# Shaping a minibinder against a bacterial deaminase

The binder covered a patch of bacterial 2-iminobutanoate/2-iminopropanoate deaminase made up of one helix face and the loops around it, a mixture of nonpolar side chains, charges and exposed backbone. All structures and effects described here were computed, and none was measured in an experiment.

Target sequence: MKKIVYTKNAPAPIGPYSQAVRYGNLVLVSGQVAINPATGQFESGDIKSQTKLVMENLKAILLEEGLSFAEVLKCSIFIKDMNDFPVINEIYGGYFKSEPPARETVEVARLPKDALVEISLIAGIDA

Starting binder, 64 residues: GPTFAELYFAYKYALEDNPNPEMYDAVMKAVDESSLSDKDKEKLKDMLKDIMRLLEKRIERLNQ

Folding the sequences together gives this model.
């Protein structure tokens, strides 16, 4: 049975989606943009600040299920401008100690809130 | 003075870096002494308390 995951330390859903869903040993996390969970407002800062906030939002959702980035199996990265990839990659990489997850990165025409980056992930619970 | 959001992340990082009772008490005291409204102090403490609870649960699991 699927379980709806919610934490007050990540942005509340503003539409027909959950922050994450747990099914069996998988946790599927909705794509995060740079919305500040403390204010509920989109932070229109530079790519460095947006990427950091995205990763912190993902971290909070993982923590609600007792997980960290060590349990992440796959990330999907959606970016507005591929020229930002080196900056995104540096910050993103700082969240993984070793054995990084599977990954895809694509440039998109537009993201919600005109965000510069959105990242979703799938994590696995190890018994 | 510092905004709600600035204090939230500063104290979140402090707890993540040092998830112990002494740090928790220091953070809660710092929120009470801040220039935030009483309503915002209560909201901030509630969010940080939840972070600390989850950090403690994860640390406990990892020590098993």
């Amino acid at each position: 049975m699927k379980k709806i995951v919610y934490t007050k330390n990540a942005p509340a859903p503003i539409g027909p989606y959950s922050q994450a869903v747990r099914y069996g040993n998988l946790v599927l996390v909705s794509g995060q943009v740079a919305i500040n969970p403390a204010t509920g407002q989109f932070e229109s800062g530079d790519i460095k600040s947006q990427t950091k906030l995205v990763m912190e939002n993902l971290k909070a959702i993982l923590l609600e299920e007792g997980l960290s980035f060590a349990e992440v199996l796959k990330c999907s990265i959606f970016i507005k401008d591929m020229n930002d990839f080196p900056v995104i990659n540096e910050i993103y990489g700082g969240y993984f100690k070793s054995e990084p997850p599977a990954r895809e990165t694509v440039e998109v025409a537009r993201l919600p809130k005109d965000a510069l980056v959105e990242i979703s992930l799938i994590a696995g619970i190890d018994a | 003075g510092p905004t709600f959001a600035e204090l939230y992340f500063a104290y979140k990082y402090a707890l993540e870096d040092n998830p112990n009772p002494e740090m928790y008490d220091a953070v809660m005291k710092a929120v009470d002494e801040s220039s935030l409204s009483d309503k915002d102090k209560e909201k901030l403490k509630d969010m940080l308390k939840d972070i600390m609870r989850l950090l403690e649960k994860r640390i406990e699991r990892l020590n098993q």

The binder met this surface with its helices 1 and 3. Each mutant was built from the baseline, the best design up to that point, and compared with it.

## 1. Position 43

Substituting K to Y at position 43, in helix 3, was predicted to diminish binding. The lysine had only grazed target A38, and the tyrosine found no lasting partner. So small a change in contacts does not readily explain the setback.

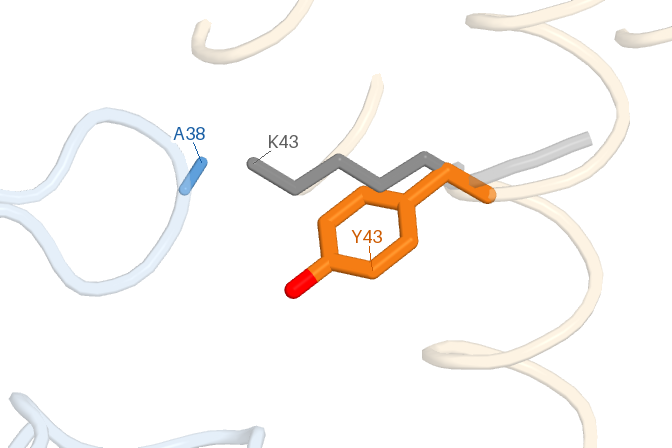
K to Y at position 43 near target A38, with the old side chain gray, the new one orange and target residues blue. In every panel, a dashed line is a polar contact in that particular model; some don't hold up in repeat predictions, and the text doesn't count them.

## 2. Position 58

R to V at position 58, also in helix 3, came out behind in the prediction. The arginine had lain against target L63, L67 and S68, hydrogen-bonded to S68 and the G66 backbone, and formed a salt bridge with E71. Valine lacks the reach and polar groups for this, and the mutant could not be placed reliably.

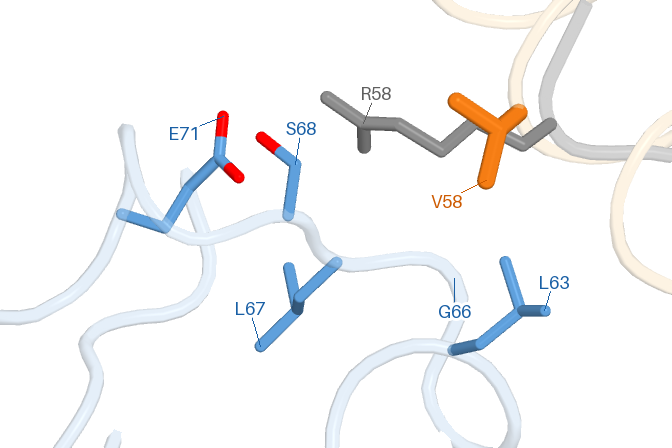
R to V at position 58, with target L63, G66, L67, S68 and E71.

## 3. Positions 54 and 58

Combining L to I at position 54 with R to K at position 58 gave a far poorer predicted binder. Binder L54 had rested against target L63 and E64, but the mutant's binding mode was uncertain. Lysine keeps arginine's charge with fewer hydrogen-bond donors, which may have mattered, though the isoleucine could also have contributed.

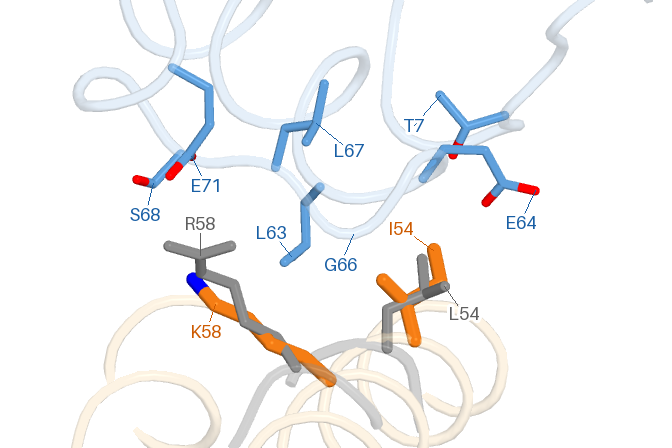
L to I at position 54 and R to K at position 58, near target L63, E64 and E71.

## 4. Positions 12 and 58

K to L at position 12, in helix 1, together with R to W at position 58, was predicted to diminish binding sharply. No dependable arrangement emerged. Neither new side chain was charged, so the former salt bridges to target E56 and E71, respectively, were impossible.

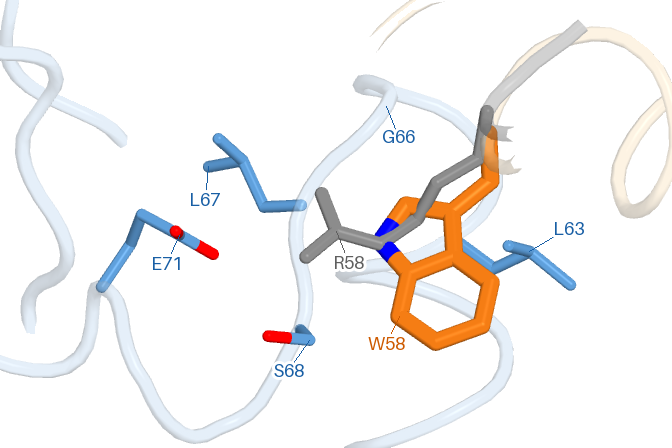
R to W at position 58, with target L63, G66, L67, S68 and E71.

## 5. Position 51

I to Y at position 51, in helix 3, came out far ahead in the prediction. Isoleucine had touched only target N9, whereas tyrosine also reached L63, its larger ring probably filling space between loop and helix. Among other shifts, binder D50 gained a hydrogen bond to target T7, and binder R53 a salt bridge with target E64. This mutant became the baseline.

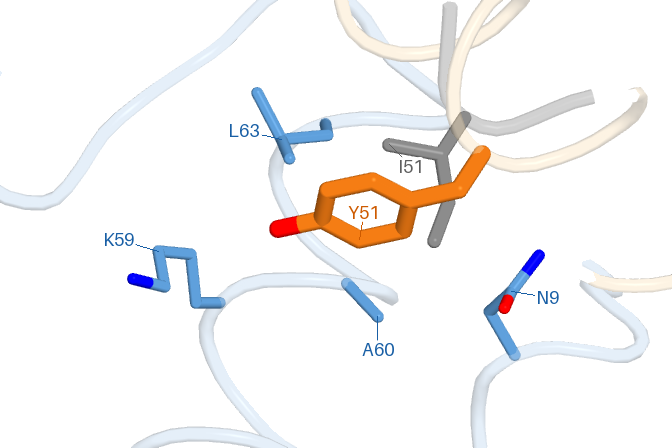
I to Y at position 51, with target N9, K59, A60 and L63.

## 6. Positions 5 and 54

A to N at position 5, in helix 1, plus L to A at position 54 made a better predicted binder. The asparagine hydrogen-bonded to target N36, which alanine had only brushed. At position 54, the smaller residue kept target L63 but released A60 and E64, and binder Y51 took up the A60 contact. Their separate effects were unknown, and both substitutions were carried forward.

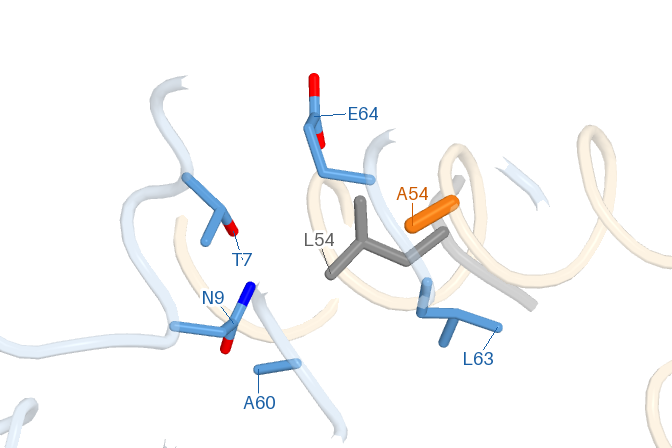
L to A at position 54, with target A60, L63 and E64.

## 7. Positions 57 and 61

With K to R at position 57 and R to S at position 61, the mutant fell behind in the prediction. Binder R57 preserved the lysine's salt bridge and backbone hydrogen bond with target E64. Position 61, further along helix 3, traded contact with target L67 for a hydrogen bond to the G66 backbone. That may have been a poor exchange, but neither substitution was tested alone.

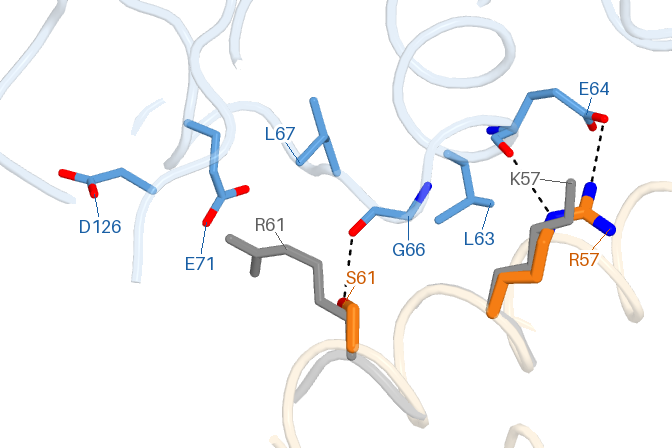
K to R at position 57 and R to S at position 61, near target E64, G66 and L67.

## 8. Positions 21 and 54

P to E at position 21 and A to G at position 54 left predicted binding about level. Position 21, in helix 2, stayed clear of the target. Glycine loosened the contact with target L63, while binder R61 gained a hydrogen bond to the target's G66 backbone, perhaps compensating. The baseline was retained.

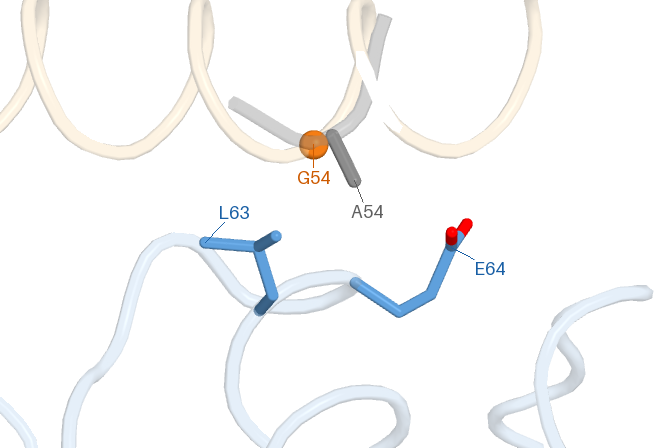
A to G at position 54, with target L63 and E64.

## 9. Positions 51 and 58

A far poorer predicted binder resulted from Y to P at position 51 with R to S at position 58. Its placement was unreliable. Proline removed the ring spanning target N9, A60 and L63 and tends to disrupt helices, while serine was presumably too short to reach target E71.

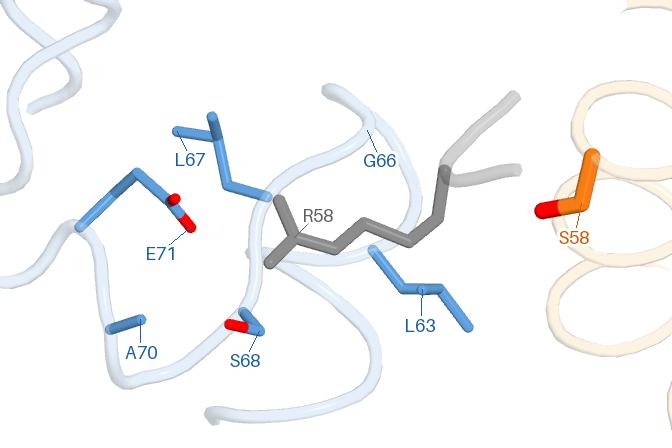
R to S at position 58, laid onto the earlier design's pose, near target L63, S68 and E71.

## 10. Positions 8 and 50

Y to T at position 8 and D to Q at position 50 were together predicted to diminish binding greatly. Threonine, in helix 1, lost the tyrosine's hydrogen bond to target N9. Glutamine kept the bond to the target's K8 backbone but lost the one to T7. Binder K12 also left its salt bridge with target E56 and bonded to N9. These losses apparently outweighed the removal of a negative charge near target E64.

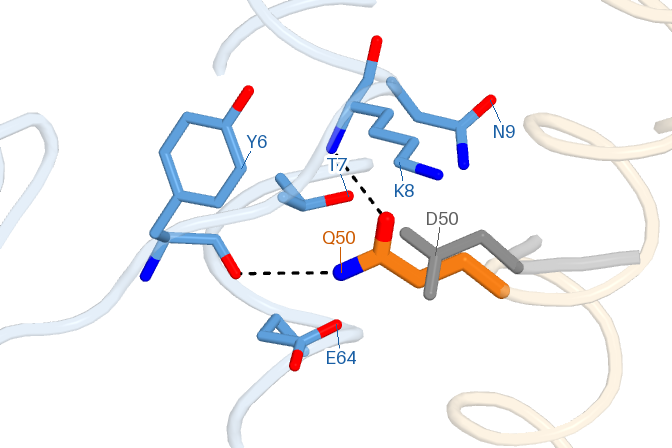
D to Q at position 50, with target T7, K8, N9 and E64.

## 11. Position 5

N to H at position 5 made no clear difference in the prediction and was not kept. Histidine merely skimmed target N36, suggesting that the asparagine's hydrogen bond there was worth little by itself.

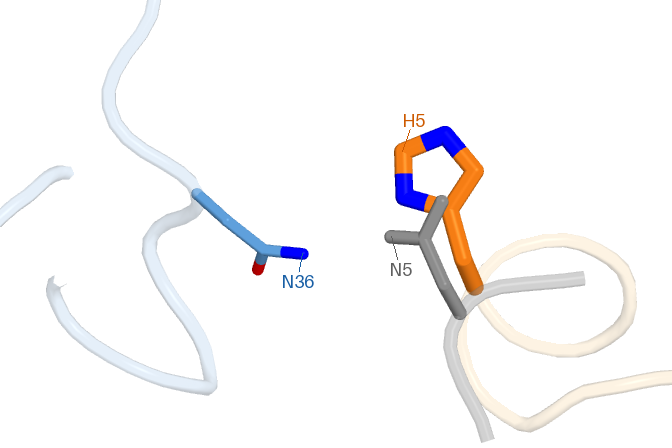
N to H at position 5, beside target N36.

## 12. Positions 16 and 58

Pairing E to M at position 16 with R to L at position 58 put the mutant far behind in the prediction. Methionine, in helix 1, gave up a salt bridge with target K59, though it also removed a like charge near E56. Leucine still touched target L63, G66, L67 and S68 but made none of arginine's hydrogen bonds or its salt bridge. Nonpolar contact seemed a poor replacement for these polar links.

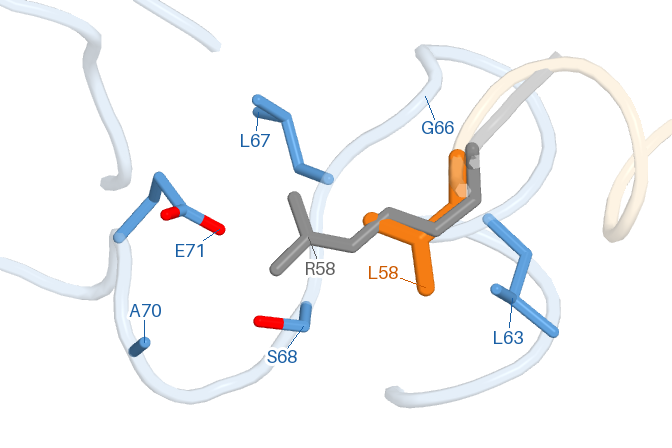
R to L at position 58, with target L63, G66, L67, S68 and E71.

## 13. Positions 50 and 58

D to E at position 50 with R to Q at position 58 yielded a poorer predicted binder. Glutamate preserved the hydrogen bonds to target T7 and K8. Glutamine bonded to the target's L67 backbone but lost the bonds to G66, S68 and E71, and binder K57 lost its salt bridge with target E64. The contacts pointed toward position 58 without isolating it.

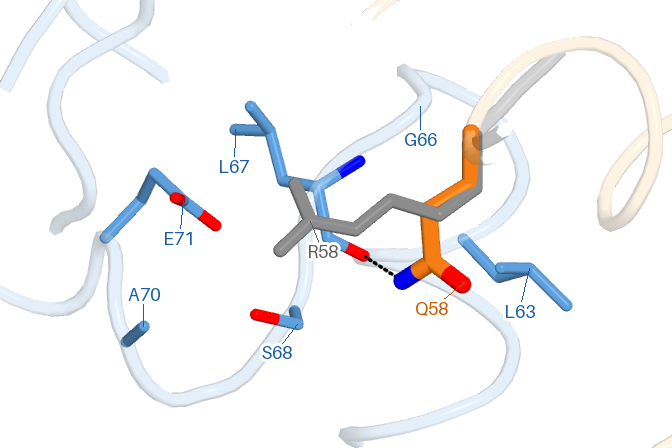
R to Q at position 58, with target L63, G66, L67, S68 and E71.

## 14. Positions 54 and 57

Predicted binding was greatly diminished by A to D at position 54 with K to N at position 57. Aspartate brought a negative charge near target E64, while asparagine lost both links to that glutamate, so attraction probably gave way to repulsion. Binder D50 also lost its hydrogen bonds to target T7 and K8.

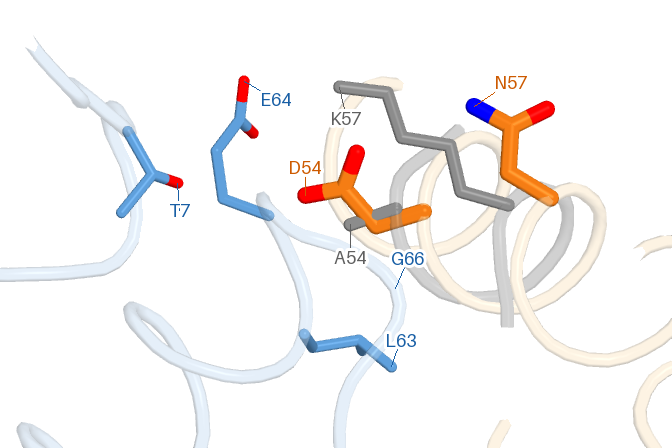
A to D at position 54 and K to N at position 57, near target L63 and E64.

## 15. Positions 43 and 53

K to I at position 43 plus R to G at position 53 came out behind in the prediction. In this baseline the lysine hydrogen-bonded to the backbone of target A38, which isoleucine's side chain cannot do. Neither residue at position 53 held a lasting target contact, although glycine may have destabilized helix 3.

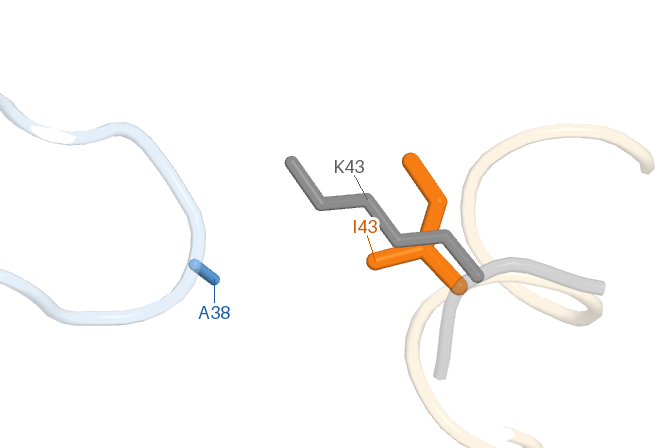
K to I at position 43, near target A38.

## 16. Position 47

M to S at position 47, in helix 3, made a much poorer predicted binder. The backbone hydrogen bond to target N9 survived, but methionine's contacts with P37 and A38 vanished, as did the bond from binder D50 to the target's K8 backbone. A long nonpolar side chain appeared important for covering the P37 loop.

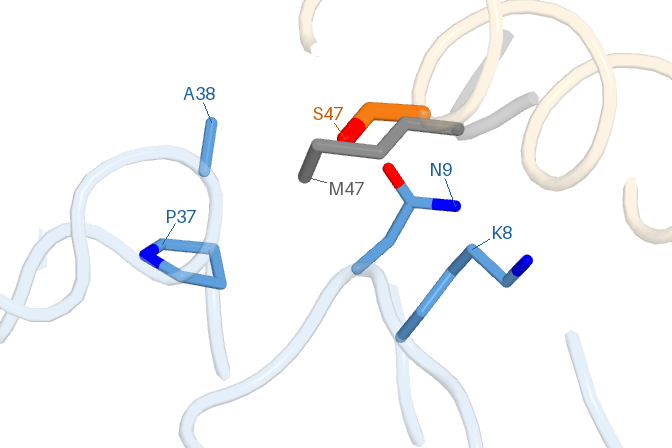
M to S at position 47, with target K8, N9, P37 and A38.

## 17. Positions 4 and 5

F to L at position 4 with N to S at position 5 was predicted to boost binding. Leucine kept the contact with target A38, and serine the hydrogen bond to N36. Binder Y8 gained contacts with target N9, P37 and A38, while binder F9 lost one with E56. The smaller pair may have let Y8 settle closer, and both substitutions were kept.

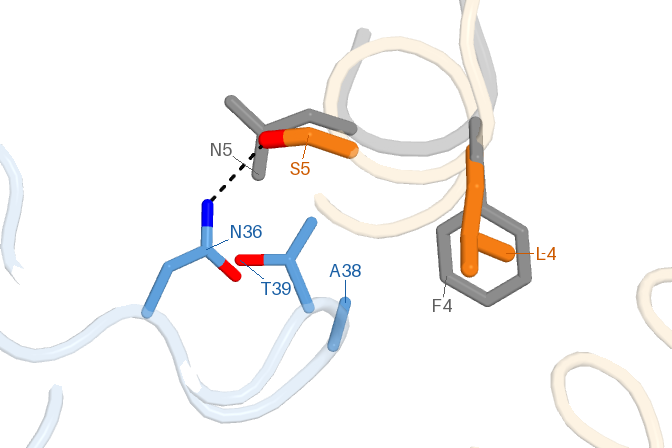
F to L at position 4 and N to S at position 5, with target N36, A38 and T39.

## What the target wants

Mutant 17 was the best design overall, carrying L4, S5, Y51 and A54. It came out far ahead of the start in the prediction, with a confidently modelled interface.

Final binder: GPTLSELYFAYKYALEDNPNPEMYDAVMKAVDESSLSDKDKEKLKDMLKDYMRALEKRIERLNQ

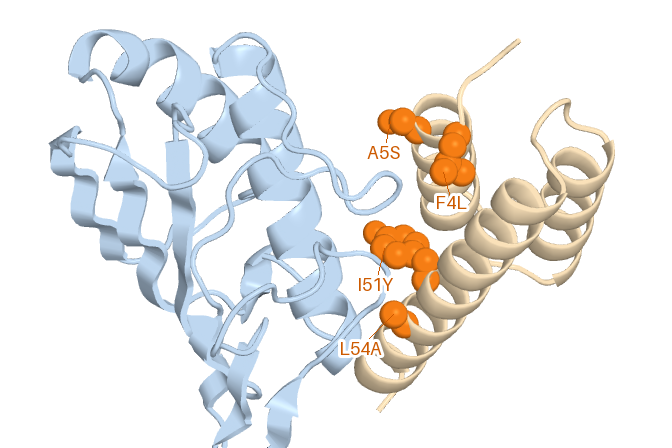
The final complex, with the target pale blue, the binder pale orange and side chains that differ from the start as orange spheres.

The predictions favored an aromatic ring at binder position 51 spanning target N9, A60 and L63, and a long nonpolar residue at 47 over target P37 and A38. They favored arginine at 58, bonding to target G66, S68 and E71. Every mutant that replaced it fell behind, though only valine was tested alone.

Evidence from paired substitutions supported keeping binder Y8 against target N9, D50 against T7 and K8, and the binder's K12, E16 and K57 opposite target E56, K59 and E64, respectively. A small, uncharged residue suited binder position 54, and leucine and serine suited 4 and 5.

The predictions argued against shortening binder M47, replacing K43 with tyrosine, trading salt bridges for nonpolar contact, and adding negative charge beside target E64.